# Side-chain replacements in a minibinder against a DUF971 protein

The target is a DUF971 domain-containing protein from Bradymonadaceae: MSWHPHPTEIRALEDEGILRIKFSDDEEFDYDTVILRGYCPCAVCQGHGSRPLKWNPPKRKSQIVVDDIGQVGNYAMCIAWEDGHNTGVYSWEFLREIVEKPEQIFEEWPVEFEGLDS

The starting design is a 66-residue minibinder: PPPPTREAAFLIGGIRLILPDVTDEEEREIRAIIRAYPDANSPGAIAAEMAWWHRHLARKRARRAA

Folding the sequences together gives this model.
Amino acid sequence: MSWHPHPTEIRALEDEGILRIKFSDDEEFDYDTVILRGYCPCAVCQGHGSRPLKWNPPKRKSQIVVDDIGQVGNYAMCIAWEDGHNTGVYSWEFLREIVEKPEQIFEEWPVEFEGLDS
Amino acid sequence: PPPPTREAAFLIGGIRLILPDVTDEEEREIRAIIRAYPDANSPGAIAAEMAWWHRHLARKRARRAA
Repeated sequence: MSWHPHPTEIRALEDEGILRIKFSDDEEFDYDTVILRGYCPCAVCQGHGSRPLKWNPPKRKSQIVVDDIGQVGNYAMCIAWEDGHNTGVYSWEFLREIVEKPEQIFEEWPVEFEGLDS
Repeated sequence: PPPPTREAAFLIGGIRLILPDVTDEEEREIRAIIRAYPDANSPGAIAAEMAWWHRHLARKRARRAA
């Protein structure tokens, strides 16, 4: 029995705007790339890295297209975005918090996303 | 001409990572790294895998720009 849920499969669905993750507790979640980018946890996006995380609304499609996923050991992943941003480290714990308790970790939740600048 | 790519799956630290747009050469390289490092959390494994990922990204972006 796992002490913490961890991913068993990670799939980037680049054309669908979704990152799909299956976890060891048999849960599967589709993560909206707008949310992953708008609340990217890196120091560039957040300044100090403290919670709650600031909403930085994406403005361009290239900011929300996942170019690739890198895995850091067995405890986190990095996302490379099409605009070149790749500084976010998304731990498995953080990914679960996004779906389980977003109001505790995100400023301004739920957001009203007004769409991309064209 | 650019080499053909496909979706590929790798088992890293017990996690099935599924990446798009992977060439045969890239797949051979990462599988060799995975075999060489039985502990995915070792500093050597992390360094080798992250270096592979950065090369893969650079190649992928070059293919898209061409």

All structures here are predicted, and the changes in binding come from a computational model's assessment of them, not from measurement.

## The site

The binder's second strand pairs with the target's backbone at Thr8 and Ile10, while binder Ile15, Leu17 and Leu19 cover a hydrophobic patch that includes target Ile10, Ile69 and Trp92. The binder's second helix crosses target Asp68, Gly70 and Ala80, and its basic end faces Asp67. Binder Asn41 reaches the target loop around Asn74.

Each mutant is built on the best design so far, and a replacement is carried forward only if it improves predicted binding.

## M50I

Once M50I is in the sequence, affinity is predicted to be lower. Binder Met50, in the second helix, only grazes target Gln71 and Val72, yet with isoleucine the binder cannot be placed reliably. Methionine's long, flexible side chain may fit here in a way that a branched one cannot.

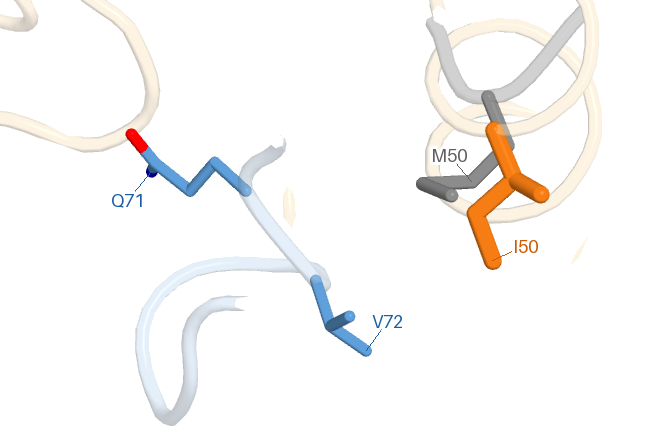
M50I beside target Gln71 and Val72, with the old side chain gray, the new one orange and target residues blue. Only one of the repeated predictions is pictured each time, with dashes for its possible hydrogen bonds; the description keeps to bonds found in a majority of the models.

## A40V

Compared with the best design so far, A40V computes as flat for binding. Binder loop residue Ala40 brushes target Gly73, whereas valine rests against both Gly73 and Asn74. Added contact does not always bring a gain.

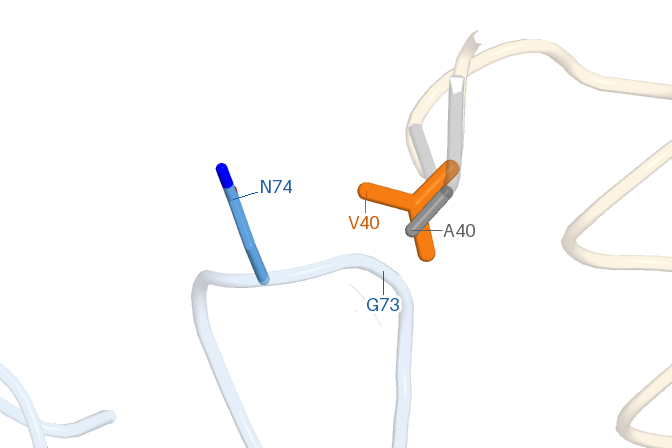
A40V beside target Gly73 and Asn74.

## I12F

I12F seems to diminish predicted affinity. Ile12, in the binder's first strand, lies against target Gln71 and hydrogen-bonds to it through its backbone. Phenylalanine yields no dependable complex, perhaps because its ring is too bulky for that close approach.

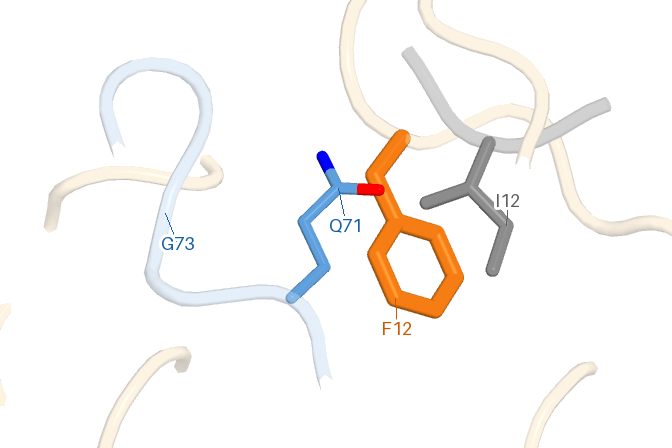
I12F near target Gln71 and Gly73.

## L57K

The L57K mutant's modelled binding is weaker than that of the best design so far. Leu57, in the binder's second helix, sits against target Asp68 and Ala80. Lysine might seem suited to the nearby acid, but it leaves the binder's position uncertain, suggesting that nonpolar packing matters more here.

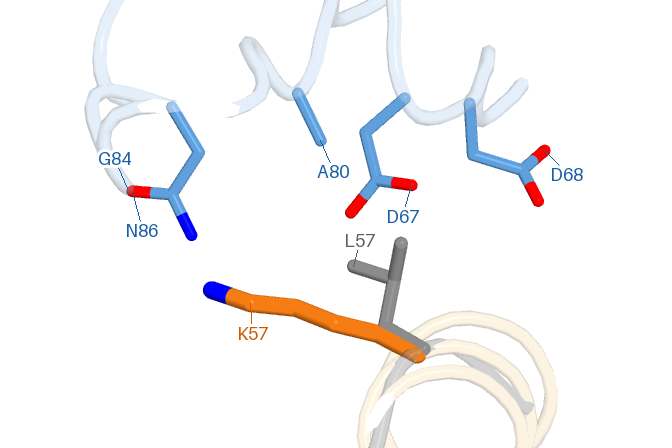
L57K laid onto the earlier design's pose, with target Asp67, Asp68, Ala80, Gly84 and Asn86.

## L17F

With L17F in place, affinity is expected to fall. Leu17, on the binder's second strand, nestles against target Ile10 and Ile69, and the mutant has no convincing bound arrangement. Both side chains are hydrophobic, so size or shape is the likely problem.

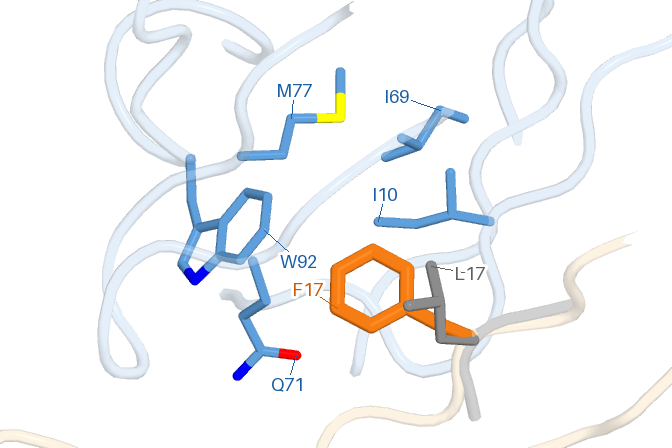
L17F among target Ile10, Ile69, Gln71, Met77 and Trp92.

## R61H

Against the best design so far, the computed outcome of R61H is neutral for binding. Arg61, late in the binder's second helix, forms a salt bridge with target Asp67. Histidine makes a hydrogen bond instead, and binder Lys60 gains a salt bridge to Asp67, which may compensate.

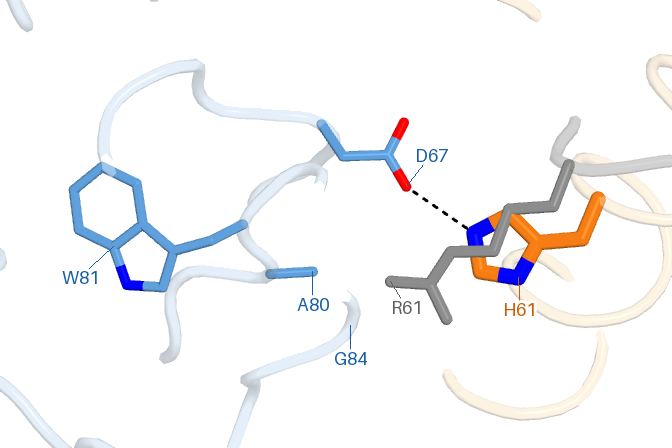
R61H with target Asp67, Ala80, Trp81 and Gly84.

## E7P

E7P appears to leave predicted affinity intact. Binder loop residue Glu7 forms a salt bridge with target Arg11, while proline makes no lasting contact. Binder Ile18 also loses its backbone bond to target Ile10 and its packing against Arg11, and binder Ala40 settles onto target Gly73. The salt bridge looks dispensable.

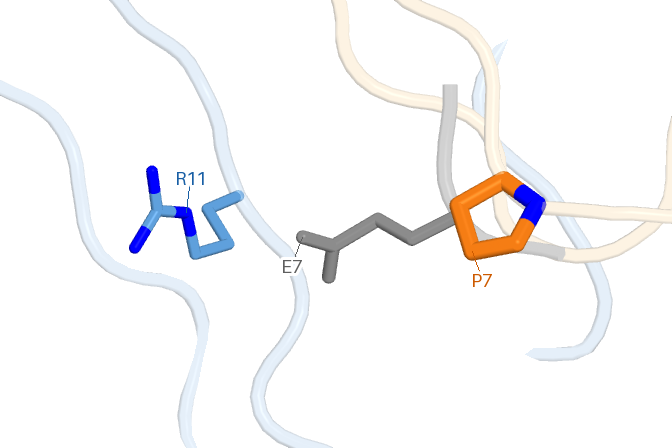
E7P beside target Arg11.

## I18V

For the I18V mutant, modelled binding is on par with the best design so far. Valine keeps this binder strand position's packing against target Glu9 and Arg11 and its backbone bond to Ile10. Isoleucine's extra carbon apparently adds little.

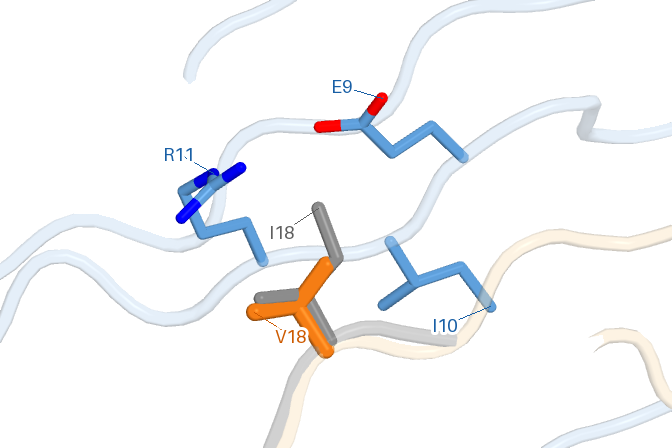
I18V alongside target Glu9, Ile10 and Arg11.

## W53L

Once W53L is introduced, predicted affinity is far lower. Trp53, in the binder's second helix, spreads over target Asp68, Ile69, Gly70, Cys78 and Ala80, with hydrogen bonds to Asp68 and the Ile69 backbone. The mutant cannot be docked with confidence, plausibly because leucine offers neither the broad ring nor any polar group.

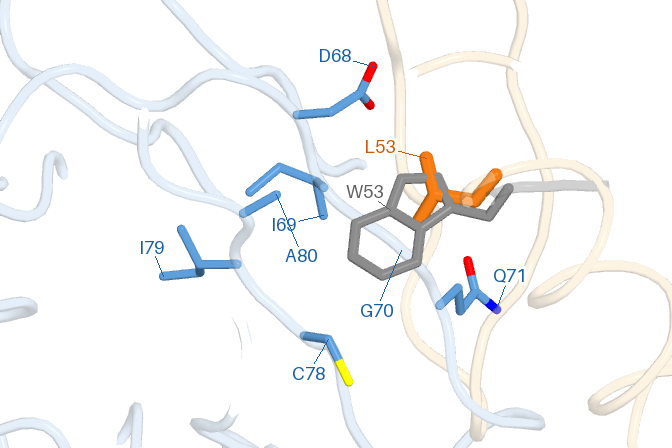
W53L laid onto the earlier design's pose, with target Asp68 to Gln71 and Cys78 to Ala80.

## R61M

Computed against the best design so far, R61M is negative for binding. Methionine cannot reproduce binder Arg61's salt bridge to target Asp67, and no trustworthy complex emerges. Since histidine is tolerated, the position seems to prefer a polar side chain.

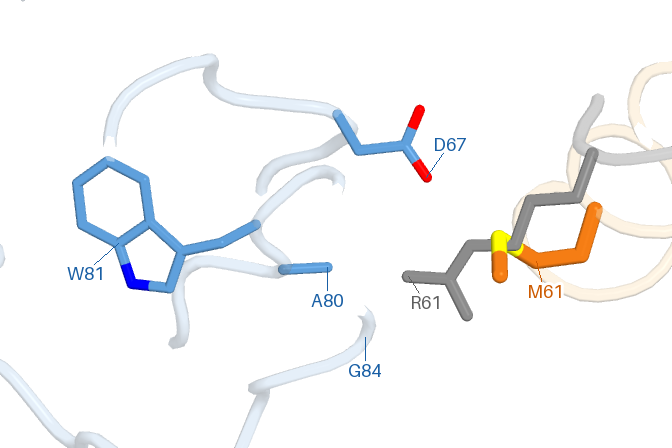
R61M with target Asp67, Ala80, Trp81 and Gly84.

## M50E

M50E seems to reduce modelled affinity. Binder Met50's light contact with target Gln71 and Val72 gives way to an unresolved binding mode. Both a charged and a branched nonpolar replacement fare worse, which hints that methionine's shape and neutrality are useful together.

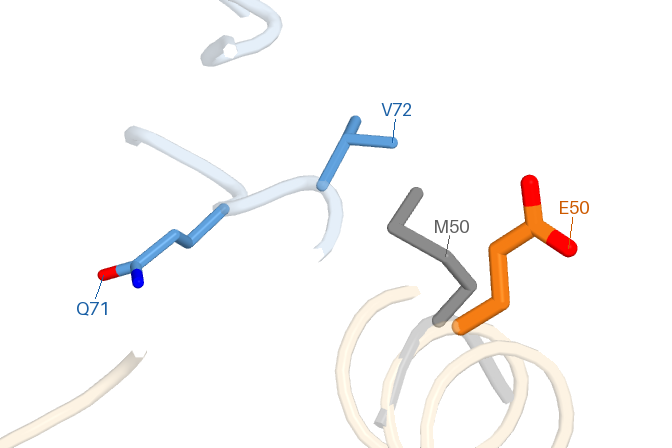
M50E laid onto the earlier design's pose, with target Gln71 and Val72.

## R61Q

The R61Q mutant is predicted to bind about as well as the best design so far. Glutamine gives up binder Arg61's salt bridge and holds no steady contact, but binder Lys60 again pairs with target Asp67. Polarity without positive charge appears sufficient at position 61.

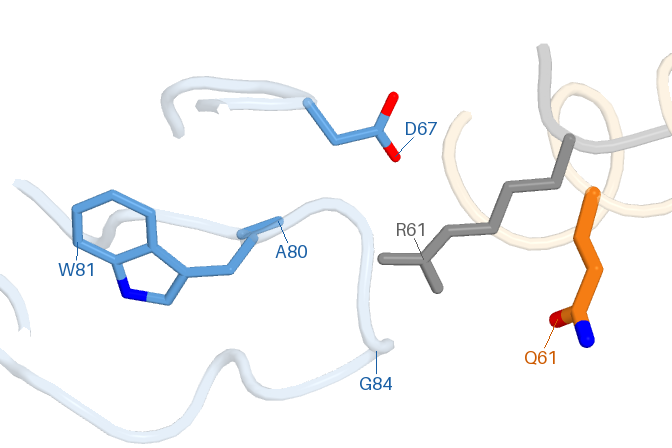
R61Q with target Asp67, Ala80, Trp81 and Gly84.

## W53E

With W53E in the sequence, affinity is expected to be about unchanged. Binder Trp53's broad footprint shrinks to contact with target Asp68, an unfavorable meeting of like charges, and the binder shifts. Its Ile12 and Ile15 leave target Gln71, its Ile18 and Pro20 engage target Ala12, and its Lys60 bridges to target Asp67. These new contacts may offset the loss, so the result does not show that glutamate does tryptophan's job.

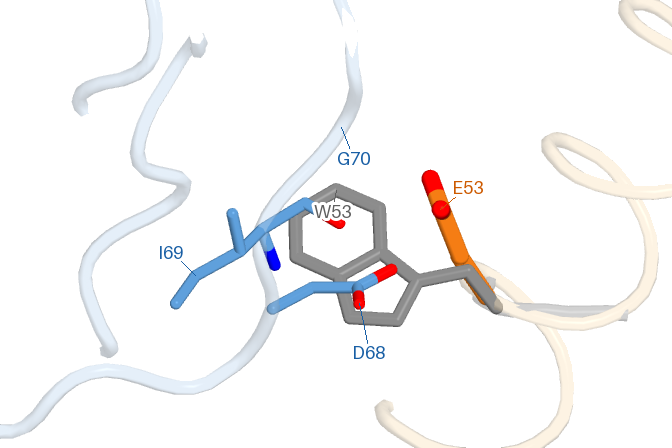
W53E with the old binder laid onto the new pose, near target Asp68, Ile69 and Gly70.

## G44E

Relative to the best design so far, G44E computes as flat for binding. Neither glycine nor glutamate keeps in contact with the target from this position in the binder's second helix. The starting design remains the reference.

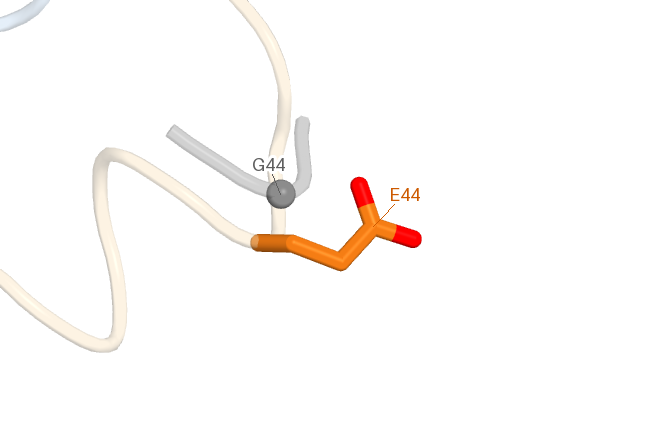
G44E, with no target residue close enough to draw.

## E49H

E49H seems to enhance predicted affinity greatly, and it is carried forward. Glu49, in the binder's second helix, has no persistent target contact, and histidine only skims target Gln71. Elsewhere, binder Arg16 is no longer close to the like charge of target Arg11. Removing an acid may help against an acidic target, but these small contact changes do not explain so large a gain.

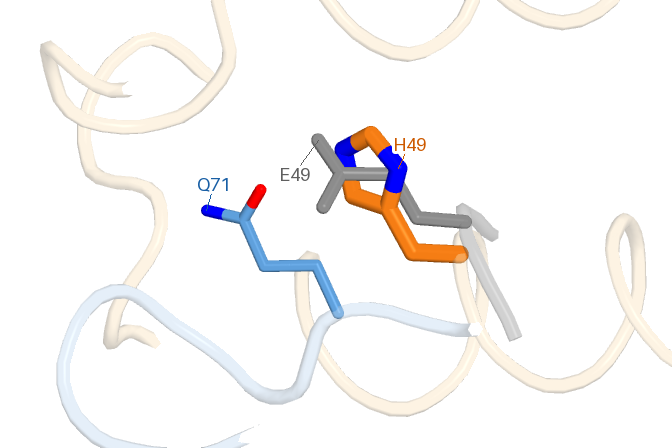
E49H beside target Gln71.

## A40V on the E49H design

This A40V mutant's computed binding is on par with that of the best design so far. Valine again extends the binder's slight contact with target Gly73 into packing against Gly73 and Asn74. Binder Asn41 gains contact with target Tyr75 while binder Ile46 loses target Gly73, possibly an even trade. Alanine stays.

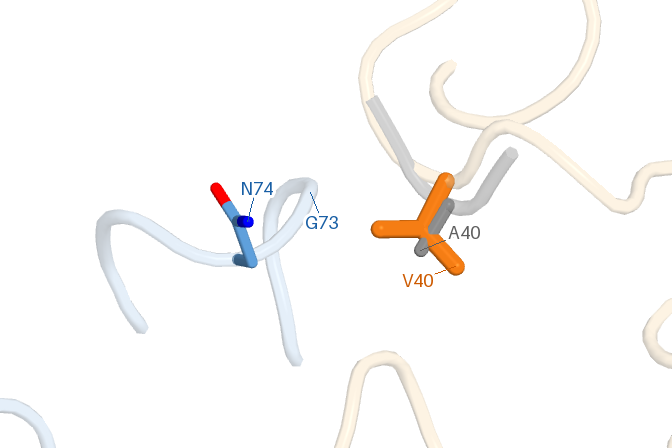
A40V near target Gly73 and Asn74.

## N41L

Once N41L is added, affinity is predicted to be far lower. Binder loop residue Asn41 hydrogen-bonds to both the side chain and backbone of target Asn74, and with leucine the binder finds no reliable placement. Leucine is similar in size, which points to the lost amide as the cause.

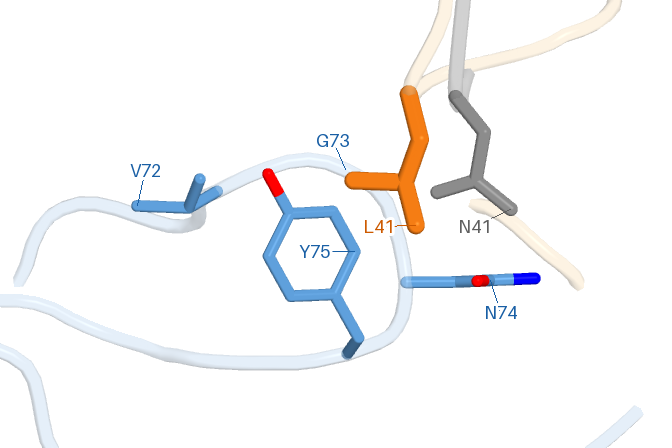
N41L laid onto the earlier design's pose, with target Val72, Gly73, Asn74 and Tyr75.

## M50L

Set against the best design so far, M50L is negative for computed binding. Binder Met50 now lightly meets target Gln71, Val72 and Cys78. Leucine grazes only Val72, and binder Trp53 loses its hydrogen bond to target Asp68. Methionine may help seat the tryptophan one helical turn away.

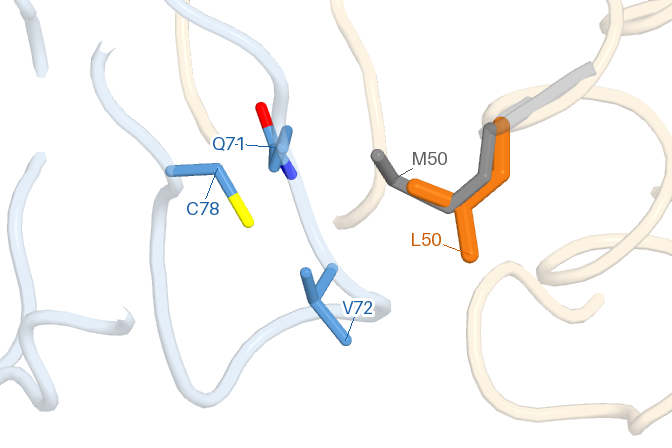
M50L with target Gln71, Val72 and Cys78.

## H56R

H56R appears to raise modelled affinity by a large margin, and it is kept. His56, in the binder's second helix, hydrogen-bonds to target Asp68. Arginine lies against that aspartate and forms a salt bridge, while the backbone of binder Gly13 gains a hydrogen bond to target Asn74. Longer reach and a dependable positive charge probably suit this acidic patch.

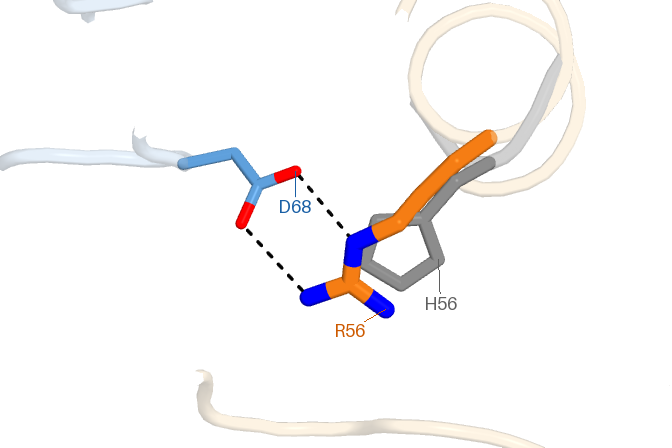
H56R beside target Asp68.

## What this target wants from a binder

The best design overall carries E49H and H56R: PPPPTREAAFLIGGIRLILPDVTDEEEREIRAIIRAYPDANSPGAIAAHMAWWHRRLARKRARRAA

It is predicted to bind far better than the start, through a confidently modelled interface. Binder Met50 now rests against target Gly70 and Val72. Binder Arg16 is again near target Arg11, so relief of that repulsion is not a lasting feature.

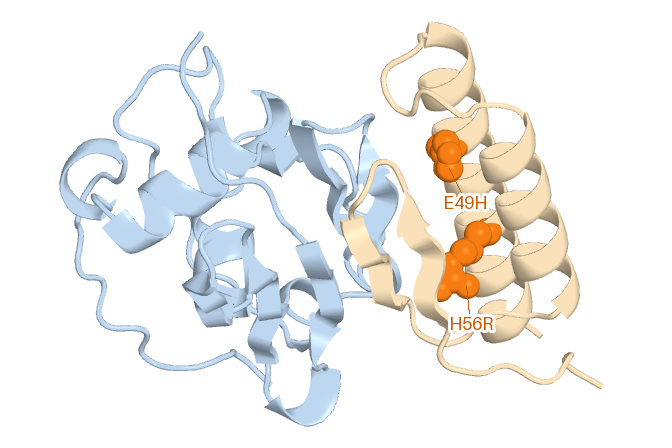
The whole final complex, with the target pale blue, the binder pale orange and the E49H and H56R side chains as orange spheres.

The predictions favor a binder strand paired with target Thr8 and Ile10, with aliphatic side chains over the neighboring hydrophobic patch and the amide of binder Asn41 facing target Asn74. Along the binder's second helix, they favor histidine over glutamate at 49, flexible methionine at 50, broad tryptophan at 53 to preserve this pose, arginine at 56 against target Asp68, and nonpolar leucine at 57. Binder Lys60 and Arg64 complement target Asp67, while position 61 accepts any of the polar side chains tried.

They disfavor phenylalanine at binder positions 12 and 17, leucine at 41 or 53, lysine at 57, methionine at 61 and every tested replacement of Met50. The replacements tried at binder positions 7, 18, 40 and 44 make little predicted difference.